Side-chain recognition between a minibinder and a Lactobacillaceae redox protein

The target was a redox protein from Lactobacillaceae, a regulator of disulfide bond formation.

Target sequence: MEELRLSDFPILYTTQAVNEDGIEGHAYIPNGLEVAVSSPLKAVPGSNPEQLIGLALSTCLNATLEAIEKEHGQTHQSKVVTTVKMSRDRFGYQFFLDARVTIPEVDAETAARWLAIAETRCPVAKLVGPSANVTIQLA

Starting binder sequence: GDVDFDSMSDEELLAFGEALKDAKARALRRAMNNPEVLEGENFRRYFAELEELVSMQMDHIEAYARRFQ

Modelled complex:
Amino acid sequence: MEELRLSDFPILYTTQAVNEDGIEGHAYIPNGLEVAVSSPLKAVPGSNPEQLIGLALSTCLNATLEAIEKEHGQTHQSKVVTTVKMSRDRFGYQFFLDARVTIPEVDAETAARWLAIAETRCPVAKLVGPSANVTIQLA
Amino acid sequence: GDVDFDSMSDEELLAFGEALKDAKARALRRAMNNPEVLEGENFRRYFAELEELVSMQMDHIEAYARRFQ
């Protein structure tokens, strides 16, 4: 297969995610979602990068699985639970993501195949999945 | 697993993590570029490869934590 060009796959969606407040305040999409943010290390209400990246992976991967289920004549029944952990490292902080996927109503080999297909289609899984800190597996 | 992470130097342990990242990226790119990788008997070989990489990755994460955290 020859090299693909950007003109073969036009951009379908563009947005901007903005944070002007740092770890305490809010982050937002212009004319859209607004999220209060706070440090995960304080007992203060608010979201944080840990929750946001976990939700991004769970949502994107499960939406991809939903499309695969539909391709095979099934209603959406899959579930993705992403556990996110944060620790220090030598240079600052690091995340660990462990996504556990349930695909009911199919045998184990089919579930494994659908998950592998989903990993080739899901843009969040493609961005983060190769990381040594990210695992994606059947539950 | 079969890998003795506790006998590695700090540098070797960190380099192993980078090698796992590279191997996972290569496997994913192969599946993306060659859809037949995910079909029939090819899928069983691909799945076995991924299972081994993930198993080593989980062991490596634990060894890293024992060493540095």

All structures and binding outcomes described here were computed, not measured.

1. The first variant combined Met32Arg in the binder's first helix with Val54Ile in its second. Neither old residue had identifiable partners, because the starting design could not be placed reliably on the target. Binding with these swaps was predicted to improve, and the variant became the baseline. Arg32 lay against target Thr120 and Lys126, and Ile54 against target Thr135 and Gln137. Arginine may have suited its polar surroundings and isoleucine may have added packing surface, but their contributions were not separated.

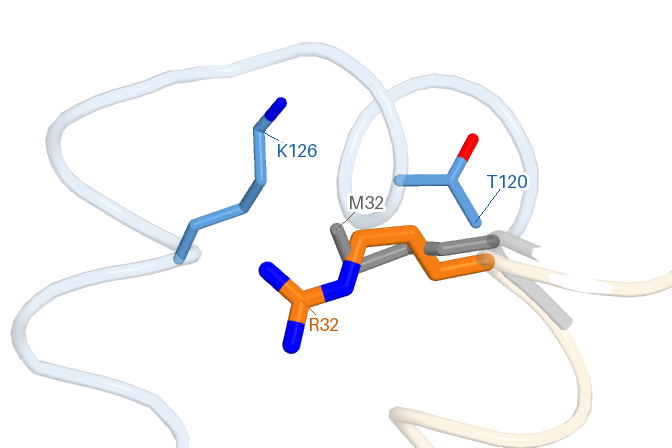
Met32Arg beside target Thr120 and Lys126, with the old side chain in gray, the new one in orange and target residues in blue. The close-ups each come from a single predicted structure, whose polar contacts are dashed; the discussion ignores those that don't recur across predictions.

2. Leu38Tyr changed a binder loop residue that rested on target Ala116 and Ile117, while Glu51Leu changed a second-helix residue that grazed target Gln137. The variant was predicted to associate far less readily than the baseline and was discarded. No dependable binding arrangement remained. Tyrosine may have been too bulky against the target helix, although replacing a charged glutamate with leucine could also have mattered.

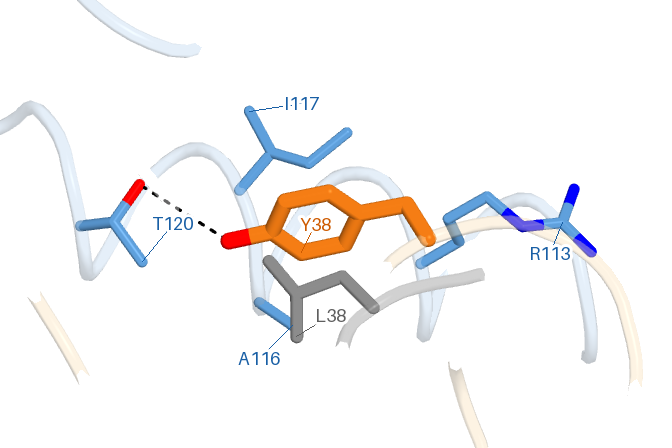
Leu38Tyr with target Arg113, Ala116, Ile117 and Thr120.

3. Phe43Met and Ile61Val both fell in the second helix, where Phe43 covered target Ala112, Arg113 and Ala116, and Ile61 met target Phe96. Following these swaps, the modelled complex showed greatly impaired binding, and the baseline stood. The binder no longer had a clear position. Trimming hydrophobic side chains at two separate patches probably removed too much packing.

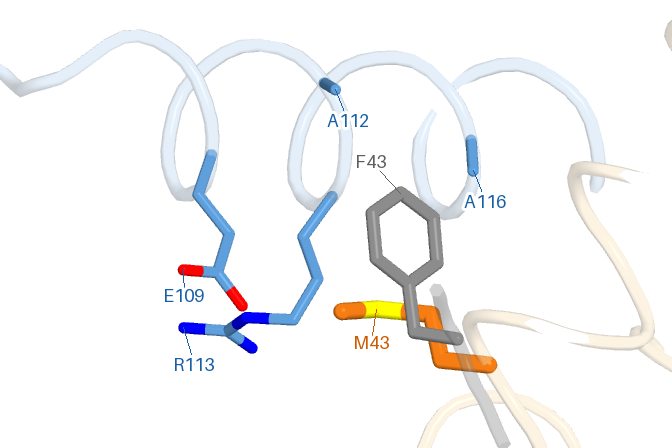
Phe43Met with target Glu109, Ala112, Arg113 and Ala116.

4. Lys21Arg and Lys24Ala altered the first helix. Lys21 had leaned on target Ala132, while Lys24 touched target Pro130 and hydrogen-bonded to the backbone of Gly129, Ser131 and Val134. In this binder, the pair sharply reduced predicted binding and was dropped. The variant could not be placed with confidence. Alanine cannot donate side-chain hydrogen bonds to backbone carbonyls as lysine does, a plausible cause, though Arg21 may have shared the responsibility.

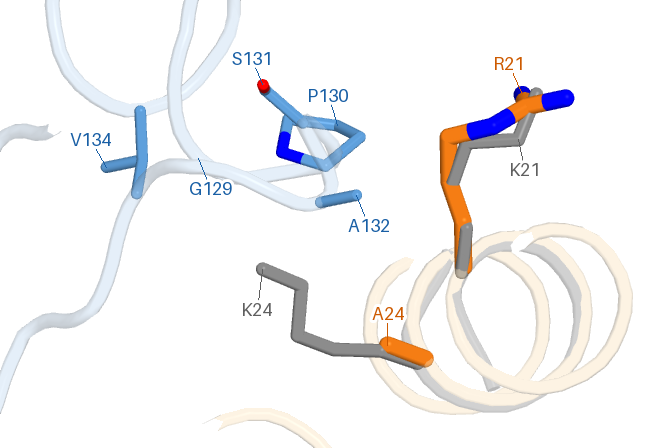
Lys24Ala and Lys21Arg laid onto the earlier design's pose, with target Gly129, Pro130, Ser131, Ala132 and Val134.

5. Ala31Met and Arg32Pro replaced neighbors in the first helix. Ala31 had only brushed target Thr120, whereas Arg32 lay along Thr120 and Lys126. Binding with these swaps was predicted to worsen, so neither was kept. No reliable interface emerged. Proline lacks the backbone amide hydrogen that sustains a helix and may have distorted this one, while methionine may have crowded the site.

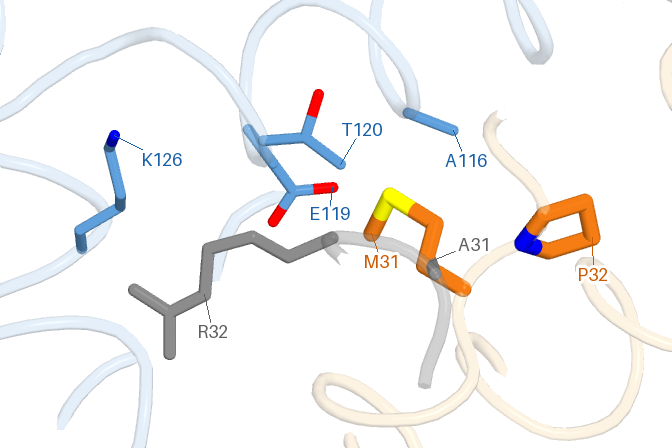
Ala31Met and Arg32Pro laid onto the earlier design's pose, with target Ala116, Glu119, Thr120 and Lys126.

6. Leu14Asp in the first helix and His60Trp in the second replaced residues with no lasting target contact. The variant was predicted to associate more readily than the baseline, and both swaps were carried forward. Asp14 formed a salt bridge with target Arg90, and Trp60 settled on target Ala132. Binder Ile61, Tyr64 and Phe68 gained contacts with target Asn133, Phe96 and Asp89, respectively, while binder Lys21 eased away from Ala132. Charge pairing, added aromatic surface or both probably extended the interface.

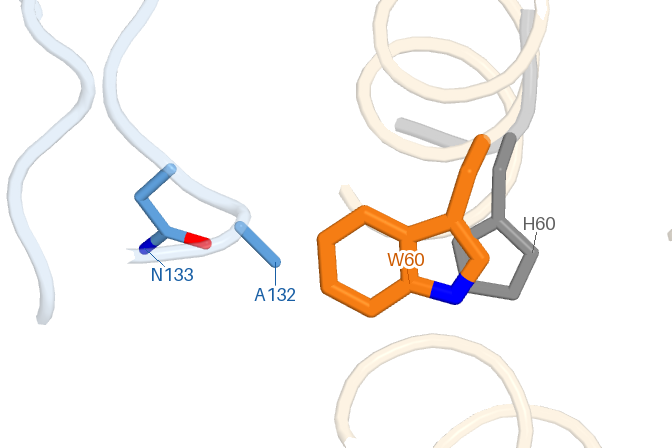
His60Trp with target Ala132 and Asn133.

7. Lys21Ser shortened a first-helix side chain that now only skimmed target Pro130, Ser131 and Ala132. Following this swap, the modelled complex showed greatly improved binding, and Ser21 joined the baseline. The serine hydrogen-bonded to the backbone of Pro130. Binder Asp10 also reached target Arg90, although binder Tyr64 left target Phe96. A small polar residue seemed to fit against this target loop better than a long, flexible one.

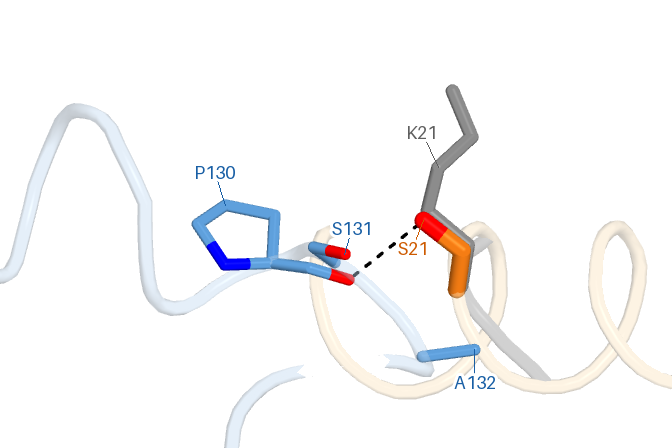
Lys21Ser with target Pro130, Ser131 and Ala132.

8. Ser21Met replaced that serine, the partner of the target's Pro130 backbone. In this binder, the swap strongly reduced predicted binding, and serine was retained. Met21 rested on target Ser131 without the hydrogen bond. Binder Ala25 lost target Pro130, and target Arg90 lost both its contact with binder Asp10 and its salt bridge with binder Glu11. The longer side chain probably held the first helix away from the target.

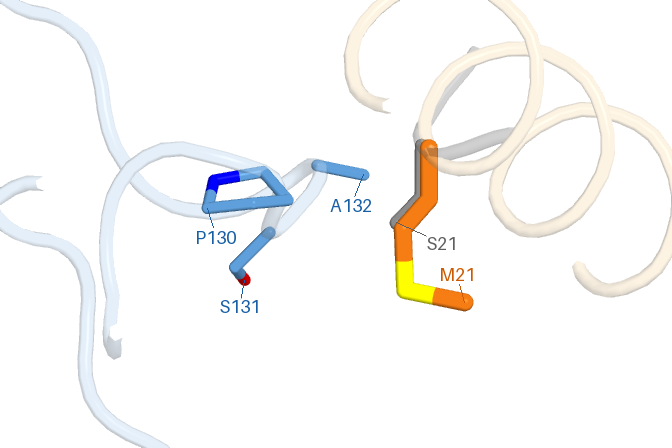
Ser21Met with target Pro130, Ser131 and Ala132.

9. Ile61Leu moved a methyl branch in a second-helix residue that contacted target Phe96 and Asn133. Binding with this swap was predicted to worsen greatly, and Ile61 stayed. Leucine kept Phe96 but not Asn133. Binder Gln57 lost its hydrogen bond to the target's Ser131 backbone, and binder Asp10 and Glu11 parted from target Arg90. Since the isomers are similarly hydrophobic, shape was the likely cause, with a local misfit shifting distant contacts.

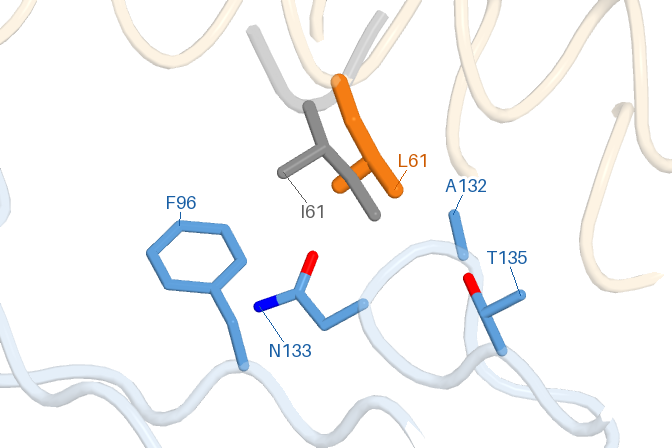
Ile61Leu with target Phe96, Ala132, Asn133 and Thr135.

10. Lys24Leu was paired with Phe47Tyr. Lys24 had touched target Pro130 and bonded to the backbone of Gly129, Ser131 and Val134, while Phe47 in the second helix sat on target Ala112. The variant was predicted to associate far less readily than the baseline and was set aside. Its placement became uncertain. Leucine could not supply lysine's hydrogen bonds, and the tyrosine hydroxyl may have been unwelcome at a nonpolar contact.

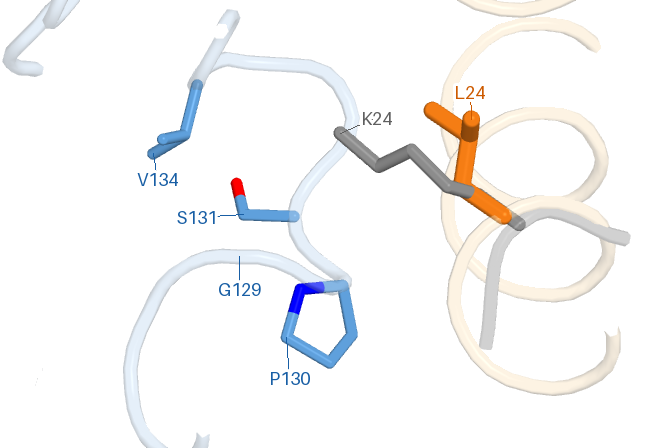
Lys24Leu laid onto the earlier design's pose, with target Gly129, Pro130, Ser131 and Val134.

11. Leu38Met came with Ile54Asn. Leu38 had covered target Ala116 and Ile117, with a backbone hydrogen bond to target Arg113, and Ile54 had adjoined target Gln137. Following these swaps, the modelled complex showed impaired binding, and the baseline was unchanged. The new residues kept the same packing partners, but the Arg113 bond disappeared. Binder Met58 gained target Thr135, and binder Tyr64 gained target Asp89 and Phe96. These additions apparently could not offset the lost bond or the reduced hydrophobic surface at position 54.

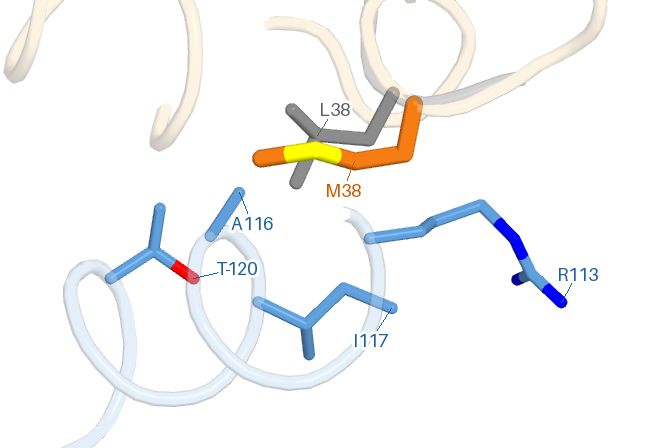
Leu38Met with target Arg113, Ala116, Ile117 and Thr120.

12. Asp14Leu and Phe43Ala replaced, respectively, a salt-bridge partner of target Arg90 and the ring lying across target Ala112, Arg113 and Ala116. In this binder, the swaps greatly reduced predicted binding and were rejected. No trustworthy arrangement was found. Leu14 had been compatible with a defined interface in the first variant, which cast suspicion on the missing ring without isolating its effect.

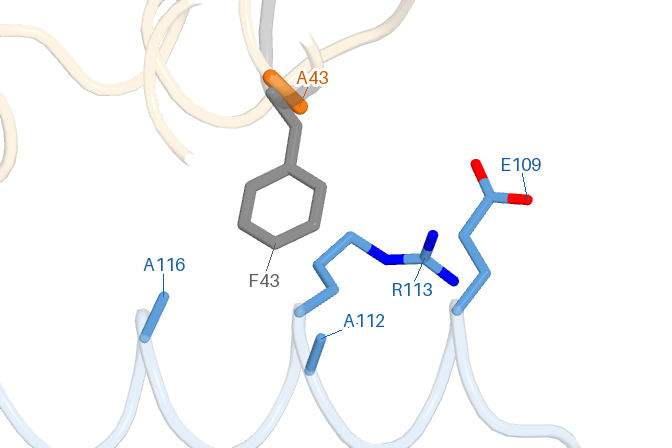
Phe43Ala with target Glu109, Ala112, Arg113 and Ala116.

13. Leu38Ser and Ile54Val shrank the loop residue that engaged target Arg113, Ala116 and Ile117 and the helix residue beside target Gln137. Binding with this pair was predicted to worsen greatly, and neither was adopted. Ser38 made only glancing contact with Ile117, while Val54 still met Gln137 and binder Tyr46 reached Ala116. The loss of leucine's hydrophobic cover seemed the likelier cause, though valine may have contributed.

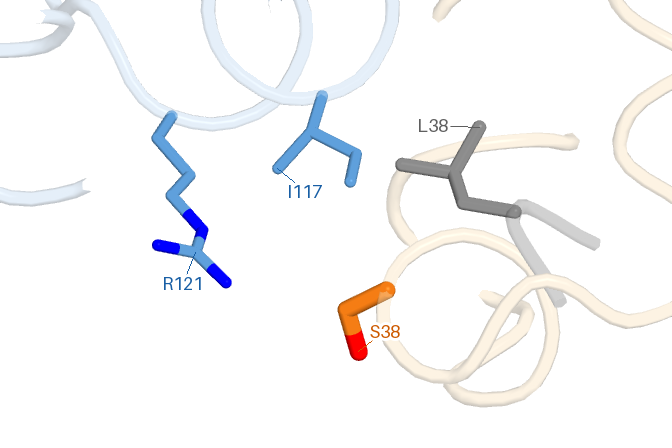
Leu38Ser with target Ile117 and Arg121, the old binder laid onto the new pose.

14. Gln57Met and Met58Gln exchanged neighbors in the second helix. Gln57 had hydrogen-bonded to the target backbone at Ser131, Ala132 and Val134 and pressed against Ala132 and Thr135; Met58 had scarcely reached target Arg100, Thr135 and Gln137. The variant was predicted to associate more readily than the baseline and replaced it. Met57 lay on Ala132, Gln58 hydrogen-bonded to Gln137, and binder Tyr64 gained target Asp89. Target Pro130 lost its bond to binder Ser21 and its contact with Lys24, and binder Ile61 left target Asn133. The new glutamine pairing may have helped, but given these losses, the contacts did not fully explain the gain.

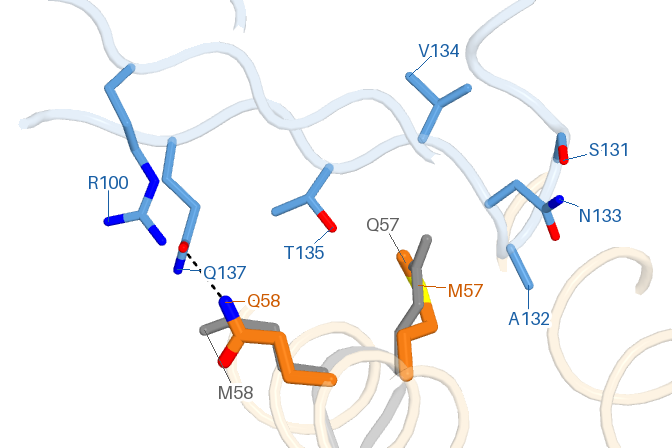
Gln57Met and Met58Gln with target Arg100, Ser131, Ala132, Asn133, Val134, Thr135 and Gln137.

15. Ser21Arg accompanied the reversion Met57Gln. Ser21 now hydrogen-bonded to the backbone of target Ala132, the residue on which Met57 rested. Following these swaps, the modelled complex showed severely impaired binding, so both were abandoned. Gln57 recovered its former bonds, but Arg21 only grazed target Pro130, Ser131 and Ala132. Binder Lys24, Leu38 and Ile61 regained target Pro130, Arg113 and Asn133, respectively, while binder Tyr64 lost target Asp89. The result again suggested that position 21 had little room for a long side chain, although that swap was not tested alone.

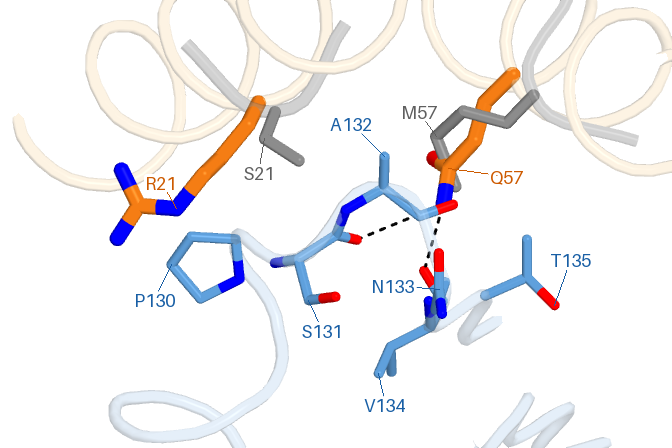
Met57Gln and Ser21Arg with target residues Pro130 through Thr135.

16. Leu50Met and Ala65Ile changed second-helix residues that had no consistent target partner. In this binder, the swaps boosted predicted binding, and both entered the baseline. Met50 remained without a partner, whereas Ile65 reached target Phe96. Binder Trp60 also met Phe96, binder Leu38 and Ile61 regained target Arg113 and Asn133, and binder Tyr64 lost its packing against target Gln94. Fuller hydrophobic enclosure of Phe96 was a likely reason, though Met50 could have acted indirectly.

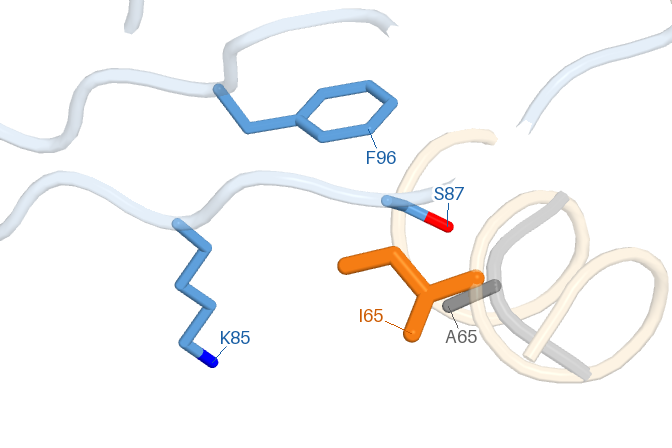
Ala65Ile with target Lys85, Ser87 and Phe96.

17. Leu20Ile altered a first-helix residue in faint contact with target Ala132. Binding with this swap was predicted to worsen, and leucine was kept. Ile20 sat more closely on Ala132, and binder Met57 gained target Thr135, but binder Ser21 and Ala25 lost their packing against target Ser131 and Pro130. Branching nearer the backbone may have disturbed the helix's fit along the loop.

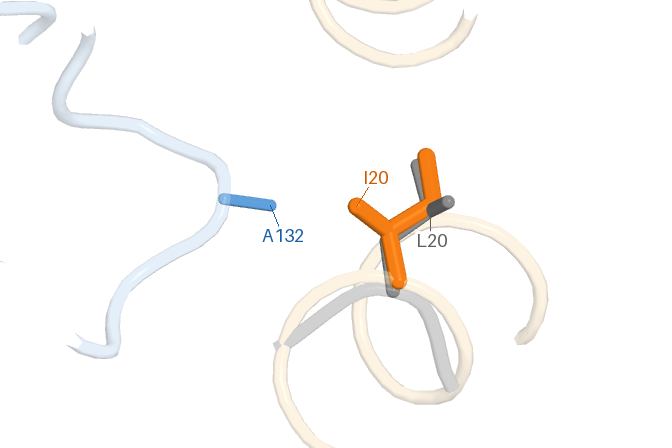
Leu20Ile with target Ala132.

18. Asp14Lys was combined with Phe43Ala. Asp14 had paired with target Arg90, and Phe43 had spanned target Ala112, Arg113 and Ala116. The variant was predicted to associate far less readily than the baseline and was not kept. It had no well-defined position on the target. Repulsion between lysine and Arg90, loss of the aromatic ring, or both could have been responsible.

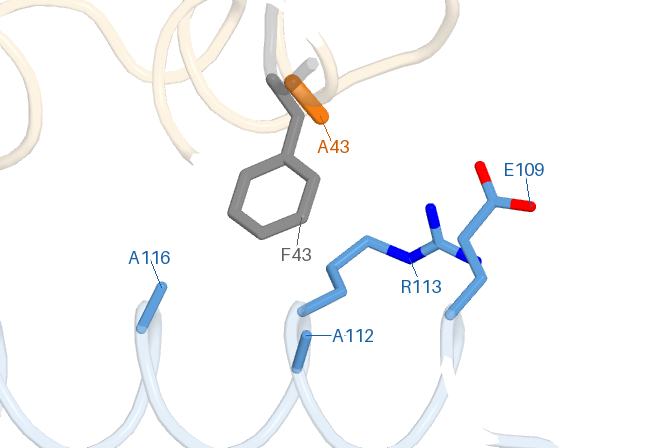
Phe43Ala beside target Glu109, Ala112, Arg113 and Ala116.

The best design overall was variant 16, predicted to bind far better than the start and with a confidently modelled interface. It carried Leu14Asp, Lys21Ser, Met32Arg, Leu50Met, Val54Ile, Gln57Met, Met58Gln, His60Trp and Ala65Ile.

Final binder sequence: GDVDFDSMSDEELDAFGEALSDAKARALRRARNNPEVLEGENFRRYFAEMEELISMMQDWIEAYIRRFQ

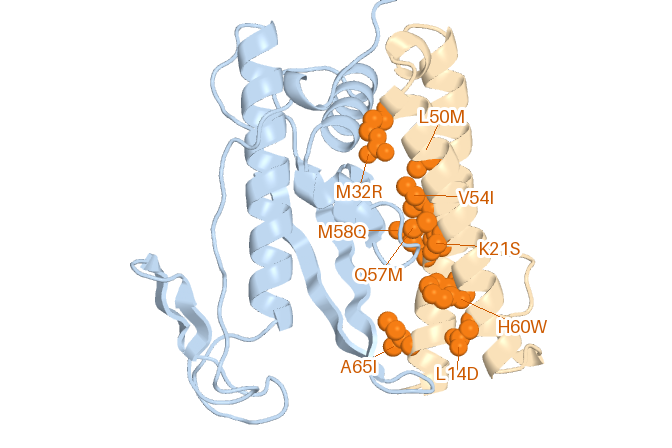
The whole final complex, with the target in pale blue, the binder in pale orange and side chains that differ from the start as orange spheres.

The predictions favored a close fit to the target segment from Gly129 to Val134, with a small polar serine at binder position 21 and a lysine at 24 bonding to the target backbone. Around target Phe96 they favored hydrophobic and aromatic residues: binder Trp60, Ile61, Tyr64 and Ile65. Single swaps supported Ser21, Ile61 and Leu20 directly; the other preferences rested on paired swaps or contacts alone.

Along the target helix, the favored binder covered Ala112, Ala116 and Ile117 with its nonpolar Leu38, Phe43 and Phe47, and laid Arg32 against target Thr120 and Lys126. Binder Met57 met target Ala132, while Ile54 and the hydrogen-bonding Gln58 engaged target Gln137. Complementary charges completed the interface, with binder Asp10, Glu11 and Asp14 around target Arg90 and binder Arg44 opposite target Glu109.

In the binder, the predictions disfavored long side chains at 21 and exchanges between leucine and isoleucine at 20 or 61. They also went against every variant that replaced Lys24, Leu38 or Phe43, removed the acid at 14, or put proline at 32.